# Designing a minibinder against cytidylate kinase

The target is cytidylate kinase from Thermoprotei, possibly a single domain of it: MERGRGPVIAVSGSPGSGKTTYARYLSEKLGLRFISGGKVFRELAREKGLSLIELNKLASVDPRIDIELERKLLDEAMKGNVVIESHLAGWTLRGVADVLIYVKASLKSRLERISKRENRLIDDVLMETSWREAIEANRFLSLYAIDITDLTHFDIVLDTTYLSEEEAKELLFSLTRAILKKRLMTS

The starting design is a 68-residue minibinder: SKLKKMLKKYFKQFKKFFKALKKLYSPEDVKRIMSLYIKPLKQFFDETDEDNDEDTKEFFKEVEKLLE

The predicted pose of the binder on its target:
Amino acid sequence: MERGRGPVIAVSGSPGSGKTTYARYLSEKLGLRFISGGKVFRELAREKGLSLIELNKLASVDPRIDIELERKLLDEAMKGNVVIESHLAGWTLRGVADVLIYVKASLKSRLERISKRENRLIDDVLMETSWREAIEANRFLSLYAIDITDLTHFDIVLDTTYLSEEEAKELLFSLTRAILKKRLMTS
Amino acid sequence: SKLKKMLKKYFKQFKKFFKALKKLYSPEDVKRIMSLYIKPLKQFFDETDEDNDEDTKEFFKEVEKLLE
Repeated sequence: MERGRGPVIAVSGSPGSGKTTYARYLSEKLGLRFISGGKVFRELAREKGLSLIELNKLASVDPRIDIELERKLLDEAMKGNVVIESHLAGWTLRGVADVLIYVKASLKSRLERISKRENRLIDDVLMETSWREAIEANRFLSLYAIDITDLTHFDIVLDTTYLSEEEAKELLFSLTRAILKKRLMTS
Repeated sequence: SKLKKMLKKYFKQFKKFFKALKKLYSPEDVKRIMSLYIKPLKQFFDETDEDNDEDTKEFFKEVEKLLE
């Protein structure tokens, strides 16, 4: 691992937490590349000759799809000078990232955001989201011994339930810059 | 009532999900997955002030009974 590759920031959070918005903002303010799990997932679908719907169905029954996604994100992180955003980046990039960020919000807030974004009834979103997240959490514990409910290794954990988007952006930028300054100075 | 109808729908889906999990996962994994699934449902009903409803309490009782 090369010290001069430039900073690596990992941003994780639950669906509907706003993690992509904040990760993109950080990349812009810090002048870094931005790689999202969603972008890489779309690239993976294209490589396999599948639609996004088809790849989602495959991923629901084949845990190796999620493993391949996280591997590709790791490869990008090793190039440095990047903000990597995905549900699991905060765990899979542990030991690689210079700053680990987790963004959370109350379940109700997350479900309302997803319901509006996808134009779906909140009851249906609740049922689908809850069991999908449970299966994912168990899969990562079983395959990698990663407990995604354990946030103790993150440098920053921000609950955005009662923060405006602007407030959350400024807090994350200020904290991230401060940590980077200390860590890159002492390396 | 509207809530009661929704809870019946949720319980039917829960039973199908539990049955499918038992075929695919170890008993330890089934228990963990179901625990992780139930927790956010309880939180959601608490956040919407439906956790004290008689039908909601009965729903979670039936779920816990099935999982014991």

The site is a mostly helical surface between target residues S106 and S142, combining nonpolar side chains such as L111, L126, M127 and W131 with charged ones such as K108, D123 and E133. The binder's first two helices lie against it. Below, residues numbered above 100 are the target's, and the rest are the binder's.

All structures and binding outcomes here come from computational prediction, not from measurement. Each variant is made from the best design so far and compared with it.

## Helix 2 near target N138

Problem: What does L36S, in the middle of helix 2, do?

Solution: It is predicted to impair binding and is dropped. L36 rests against A134 and A137, whereas the serine variant has no reliable pose. Losing cover over these small nonpolar residues may matter, but without a pose the cause is uncertain.

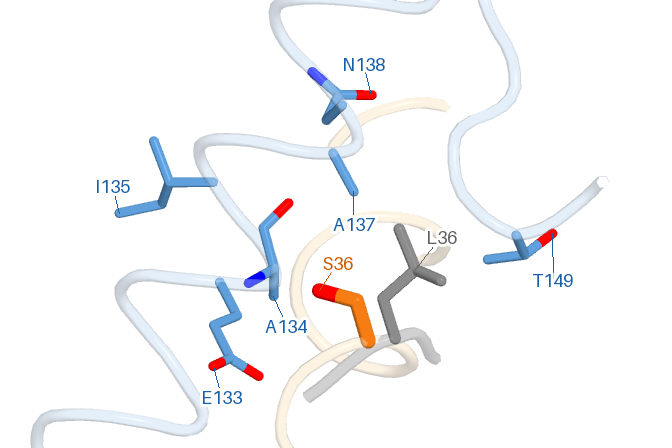
L36S near target A134 and A137, with the variant laid onto the earlier pose, the old side chain gray, the new one orange and target residues blue. Only one of the repeated predictions is pictured each time, with dashes for its possible hydrogen bonds; the text goes by what most predictions agree on, which may be fewer bonds.

Problem: How does D29E, early in helix 2, fare?

Solution: Predicted binding is about the same, so D29 stays. Aspartate touches N138, while the longer glutamate hydrogen-bonds to S142, as R32 now does too. Such bonds may gain little because water is already a good partner for these groups.

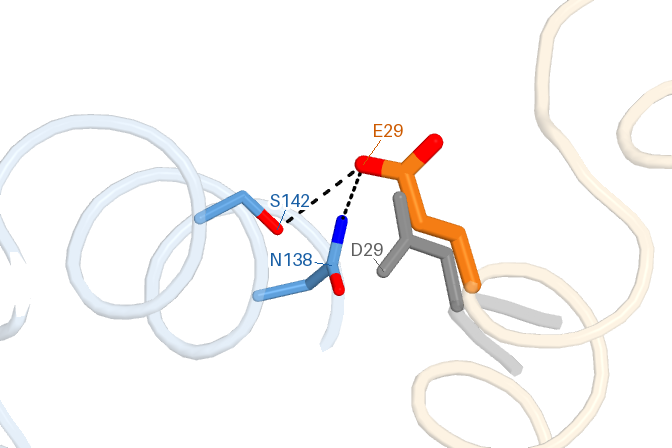
D29E with target N138 and S142.

## Helix 1 at target D123

Problem: What follows from M6R, near the binder's N-terminus?

Solution: M6R is predicted to stabilize the complex greatly and is carried forward. Methionine simply lies against D123. Arginine keeps that contact and adds a salt bridge, so charge pairing probably explains the gain. Helix 2 also picks up contacts with L107, I122 and S130, although T48 leaves K108.

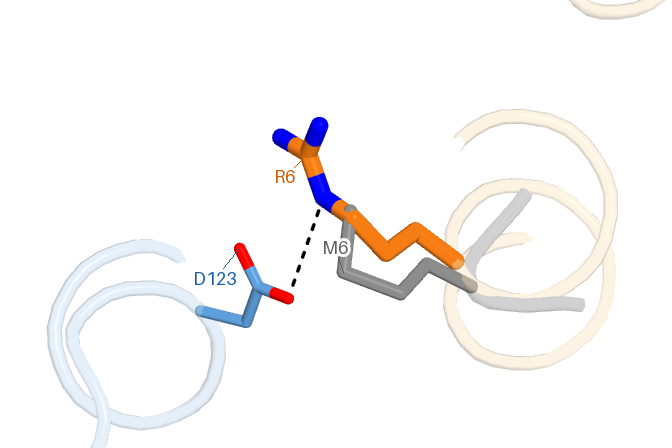
M6R with target D123.

## The middle of helix 2

Problem: What happens when I33L swaps one isomer for another?

Solution: The variant is a far poorer predicted binder, and I33 stays. Isoleucine fits against A134, I135 and N138, but with leucine no dependable pose emerges. The two side chains branch at different carbons, which suggests that shape matters here beyond hydrophobicity.

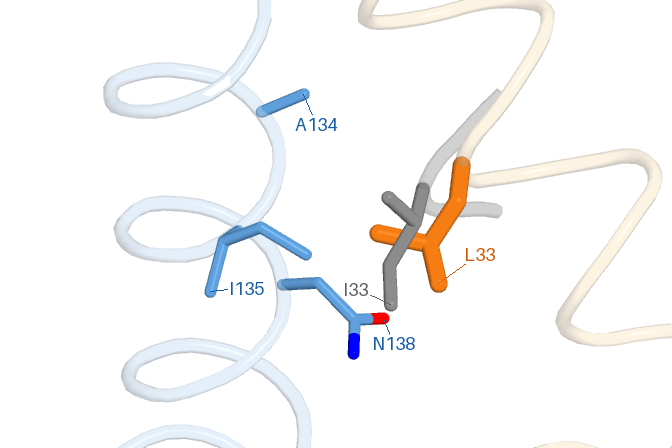
I33L with target A134, I135 and N138.

Problem: What is the effect of P40H, within helix 2?

Solution: It is predicted to improve binding and joins the design. Proline touches only S130. Histidine reaches L107, T129 and S130 and hydrogen-bonds to S130 and E133. Its polar ring seems well matched to this mixed surface, and removing a proline may also favor the helix.

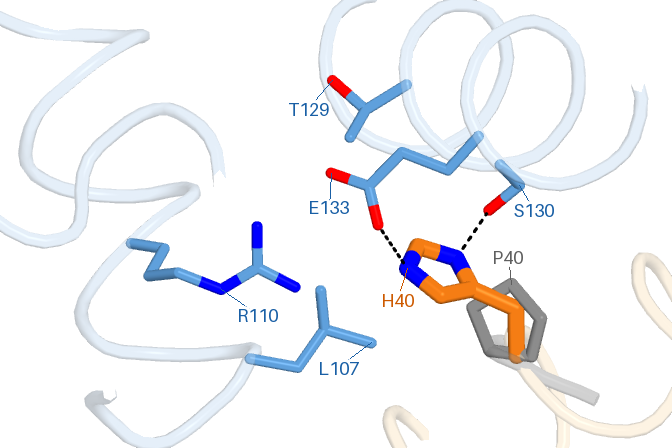
P40H with target L107, T129, S130 and E133.

## Along helix 1

Problem: How does F17R, from aromatic to charged, affect the complex?

Solution: F17R is predicted to be harmless, with no clear gain, so F17 stays for now. Both side chains lie against W131. Arginine's long stem and flat charged tip can rest on a tryptophan ring, which may be why it can stand in.

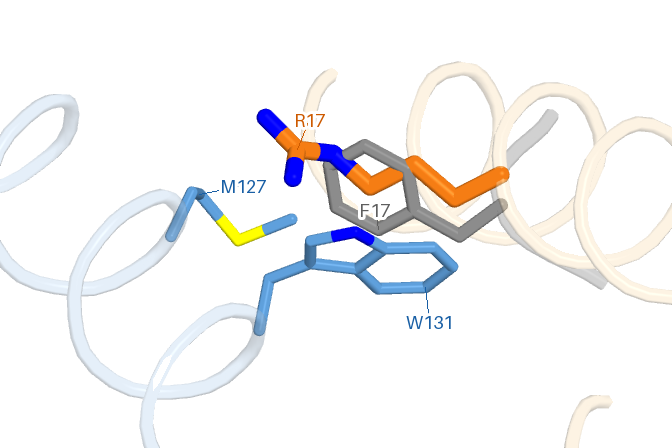
F17R with target M127 and W131.

Problem: What about L24Q, at the end of helix 1?

Solution: Predicted binding hardly changes, and the mutation is not kept. Neither residue makes a lasting contact with the target, which probably explains the tolerance.

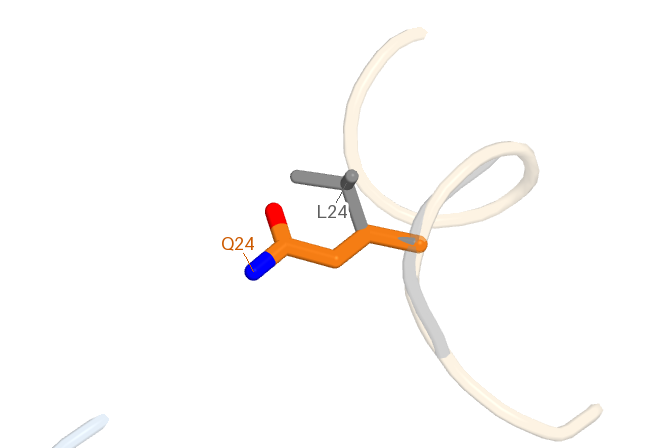
L24Q, with no target residue near enough to draw.

Problem: What does K9N do in helix 1?

Solution: It is predicted to destabilize the complex and is set aside. K9 forms a salt bridge with D124, whereas asparagine has no steady target contact. Farther off, H40 loses its contacts with L107 and T129 and its hydrogen bond to S130. The lost bridge may contribute, but so may asparagine's low helix propensity.

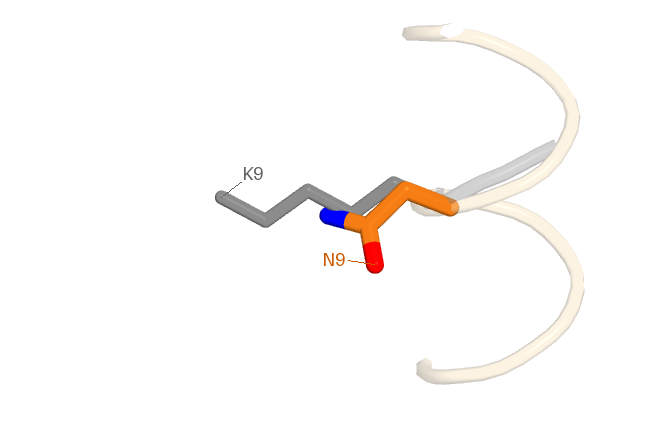
K9N, with the old binder laid onto the new pose and no target residue near enough to draw.

## The aromatic residues of helix 2

Problem: How does Y37M, which trades a ring for a flexible chain, perform?

Solution: It is predicted to impair binding severely, so Y37 remains. Tyrosine sits against S130 and W131. Methionine touches M127 and W131 instead, and the binder adopts another pose. A broad, rigid ring seems to help seat the helix.

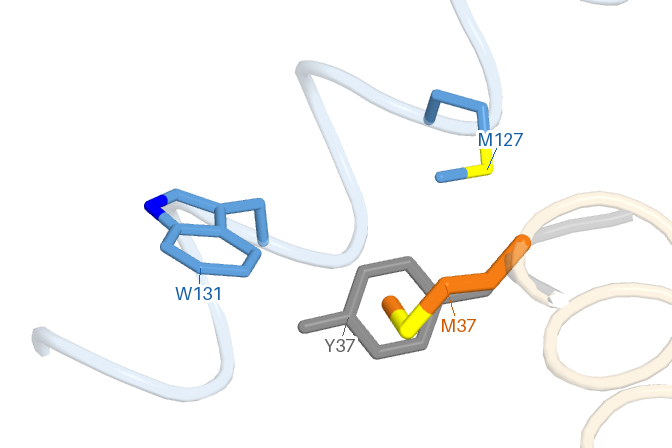
Y37M with target M127 and W131, the old binder laid onto the new pose.

Problem: What comes of F44Y, which adds one hydroxyl group?

Solution: This variant is a poorer predicted binder and is discarded. F44 nestles among L107, K108, L111 and L126. With tyrosine, the pose changes and the position has no consistent target contact. This leucine-rich patch probably has little room for a hydroxyl, or no partner for it.

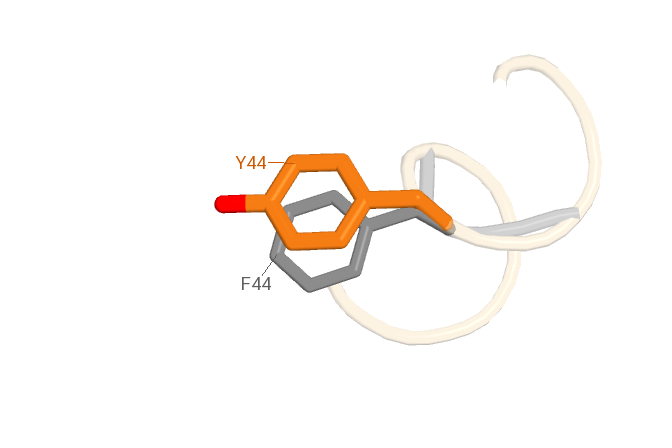
F44Y, with the old binder laid onto the new pose and no target residue near enough to draw.

## Around target M127 and W131

Problem: What is the result of L21A, late in helix 1?

Solution: The mutation is predicted to be helpful and is retained. Leucine and alanine both touch W131. Elsewhere, K9 gains M127 and D29 gains N138 and a hydrogen bond to S142, while I33 loses A134. The smaller side chain may let the binder settle around the tryptophan, though the contacts do not establish this.

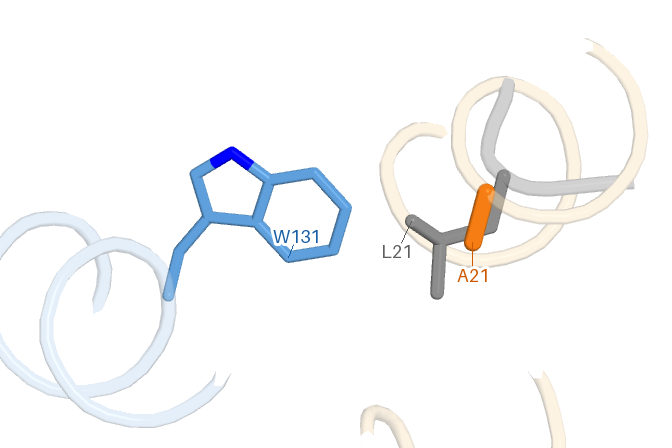
L21A with target W131.

Problem: How does Y10M, in helix 1, compare?

Solution: It is predicted to be neutral, and Y10 stays. Tyrosine hydrogen-bonds to D123 and lies against D123, L126 and M127. Methionine loses the bond and the L126 contact. Other contacts come and go, and new ones from M34, Y37 and L41 to W131 or M127 may compensate.

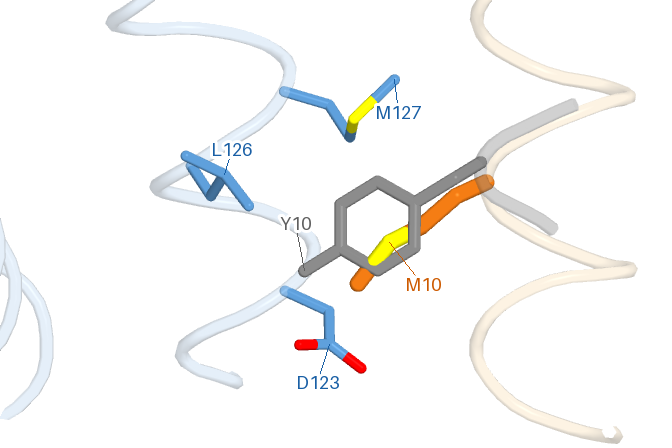
Y10M with target D123, L126 and M127.

Problem: What does Y37F, which removes a hydroxyl, change?

Solution: Predicted binding stays about level, so the best design so far keeps Y37. Both rings contact M127, S130 and W131. Together with Y37M, this suggests that the ring matters and its hydroxyl is dispensable.

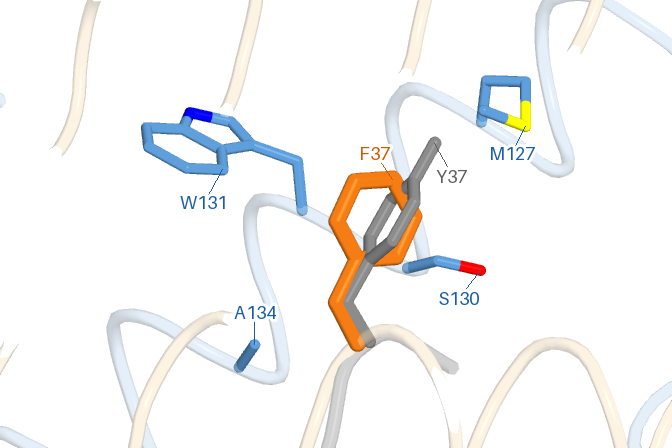
Y37F with target M127, S130, W131 and A134.

## Across both helices

Problem: What do K9A, F17R, L36D and Y37F do together?

Solution: The combination is predicted to improve binding, and all four mutations are carried forward. A9 gives up the D124 salt bridge and the M127 contact. R17 still touches W131, D36 touches A134, and F37 keeps the tyrosine's partners. M34 gains W131, while hydrogen bonds from D29 and R32 to S142 disappear.

These contacts do not explain the gain, and no single mutation can be credited. Despite the K9N and L36S results, neither lysine at 9 nor leucine at 36 appears essential in this setting.

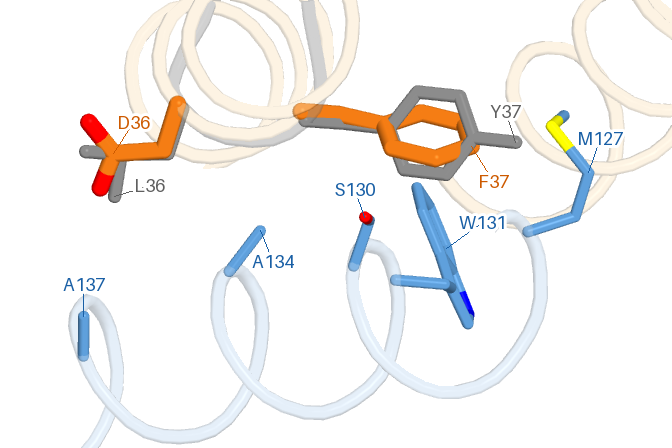
Y37F and L36D with target M127, S130, W131, A134 and A137.

Problem: What do Y10W, I33L, F37L and E47W do together?

Solution: They are predicted to destabilize the complex greatly, and none is kept. W10 keeps the tyrosine's neighbors but hydrogen-bonds to the backbone of D123. L33 adds A134, while L37 loses W131. W47 touches K108, E112 and I122 but lacks glutamate's hydrogen bonds to the L107 and K108 backbone, and F44 loses K108 and L111. The blame cannot be divided, although the result agrees with the earlier I33L and Y37M variants.

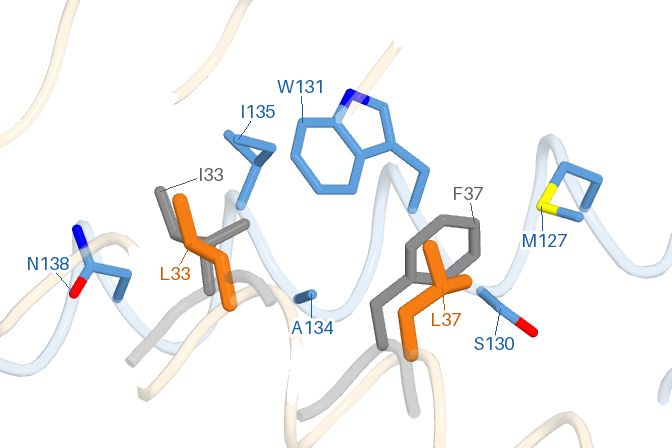
I33L and F37L with target M127, S130, W131, A134, I135 and N138.

## What the target wants

The best design overall carries M6R, K9A, F17R, L21A, L36D, Y37F and P40H. It is a far better predicted binder than the start, and its interface is modelled with confidence.

Its sequence is: SKLKKRLKAYFKQFKKRFKAAKKLYSPEDVKRIMSDFIKHLKQFFDETDEDNDEDTKEFFKEVEKLLE

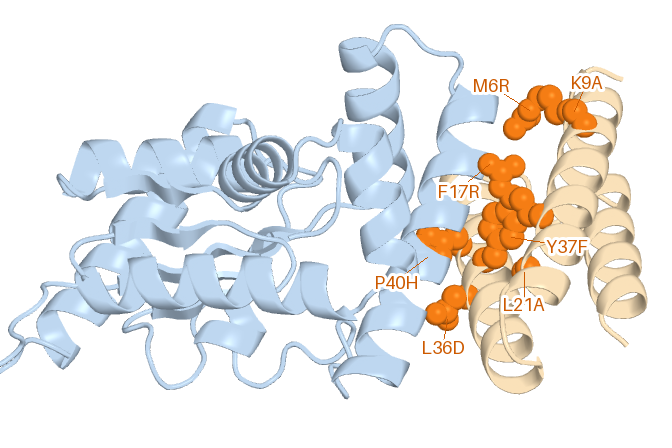
The final complex, with the target pale blue, the binder pale orange and side chains that differ from the start as orange spheres.

The predictions favor a closely fitted nonpolar core: isoleucine at 33 against W131, I135 and N138, an aromatic ring at 37 over M127, S130 and W131, and phenylalanine at 44 against L111 and L126. Beside W131, they prefer alanine to leucine at 21.

Around that core, they favor arginine at 6 to pair with D123 and histidine at 40 to hydrogen-bond with E133. E47 bonds to the target backbone at L107 and K108, though its value is not tested alone. Positions 10, 17, 24 and 29 each tolerate the single substitution tried.

The mutations to avoid, on these predictions, are leucine at 33, methionine at 37 and tyrosine at 44, along with asparagine at 9 and serine at 36 as single changes. Even a conservative swap in the core can cost the modelled pose.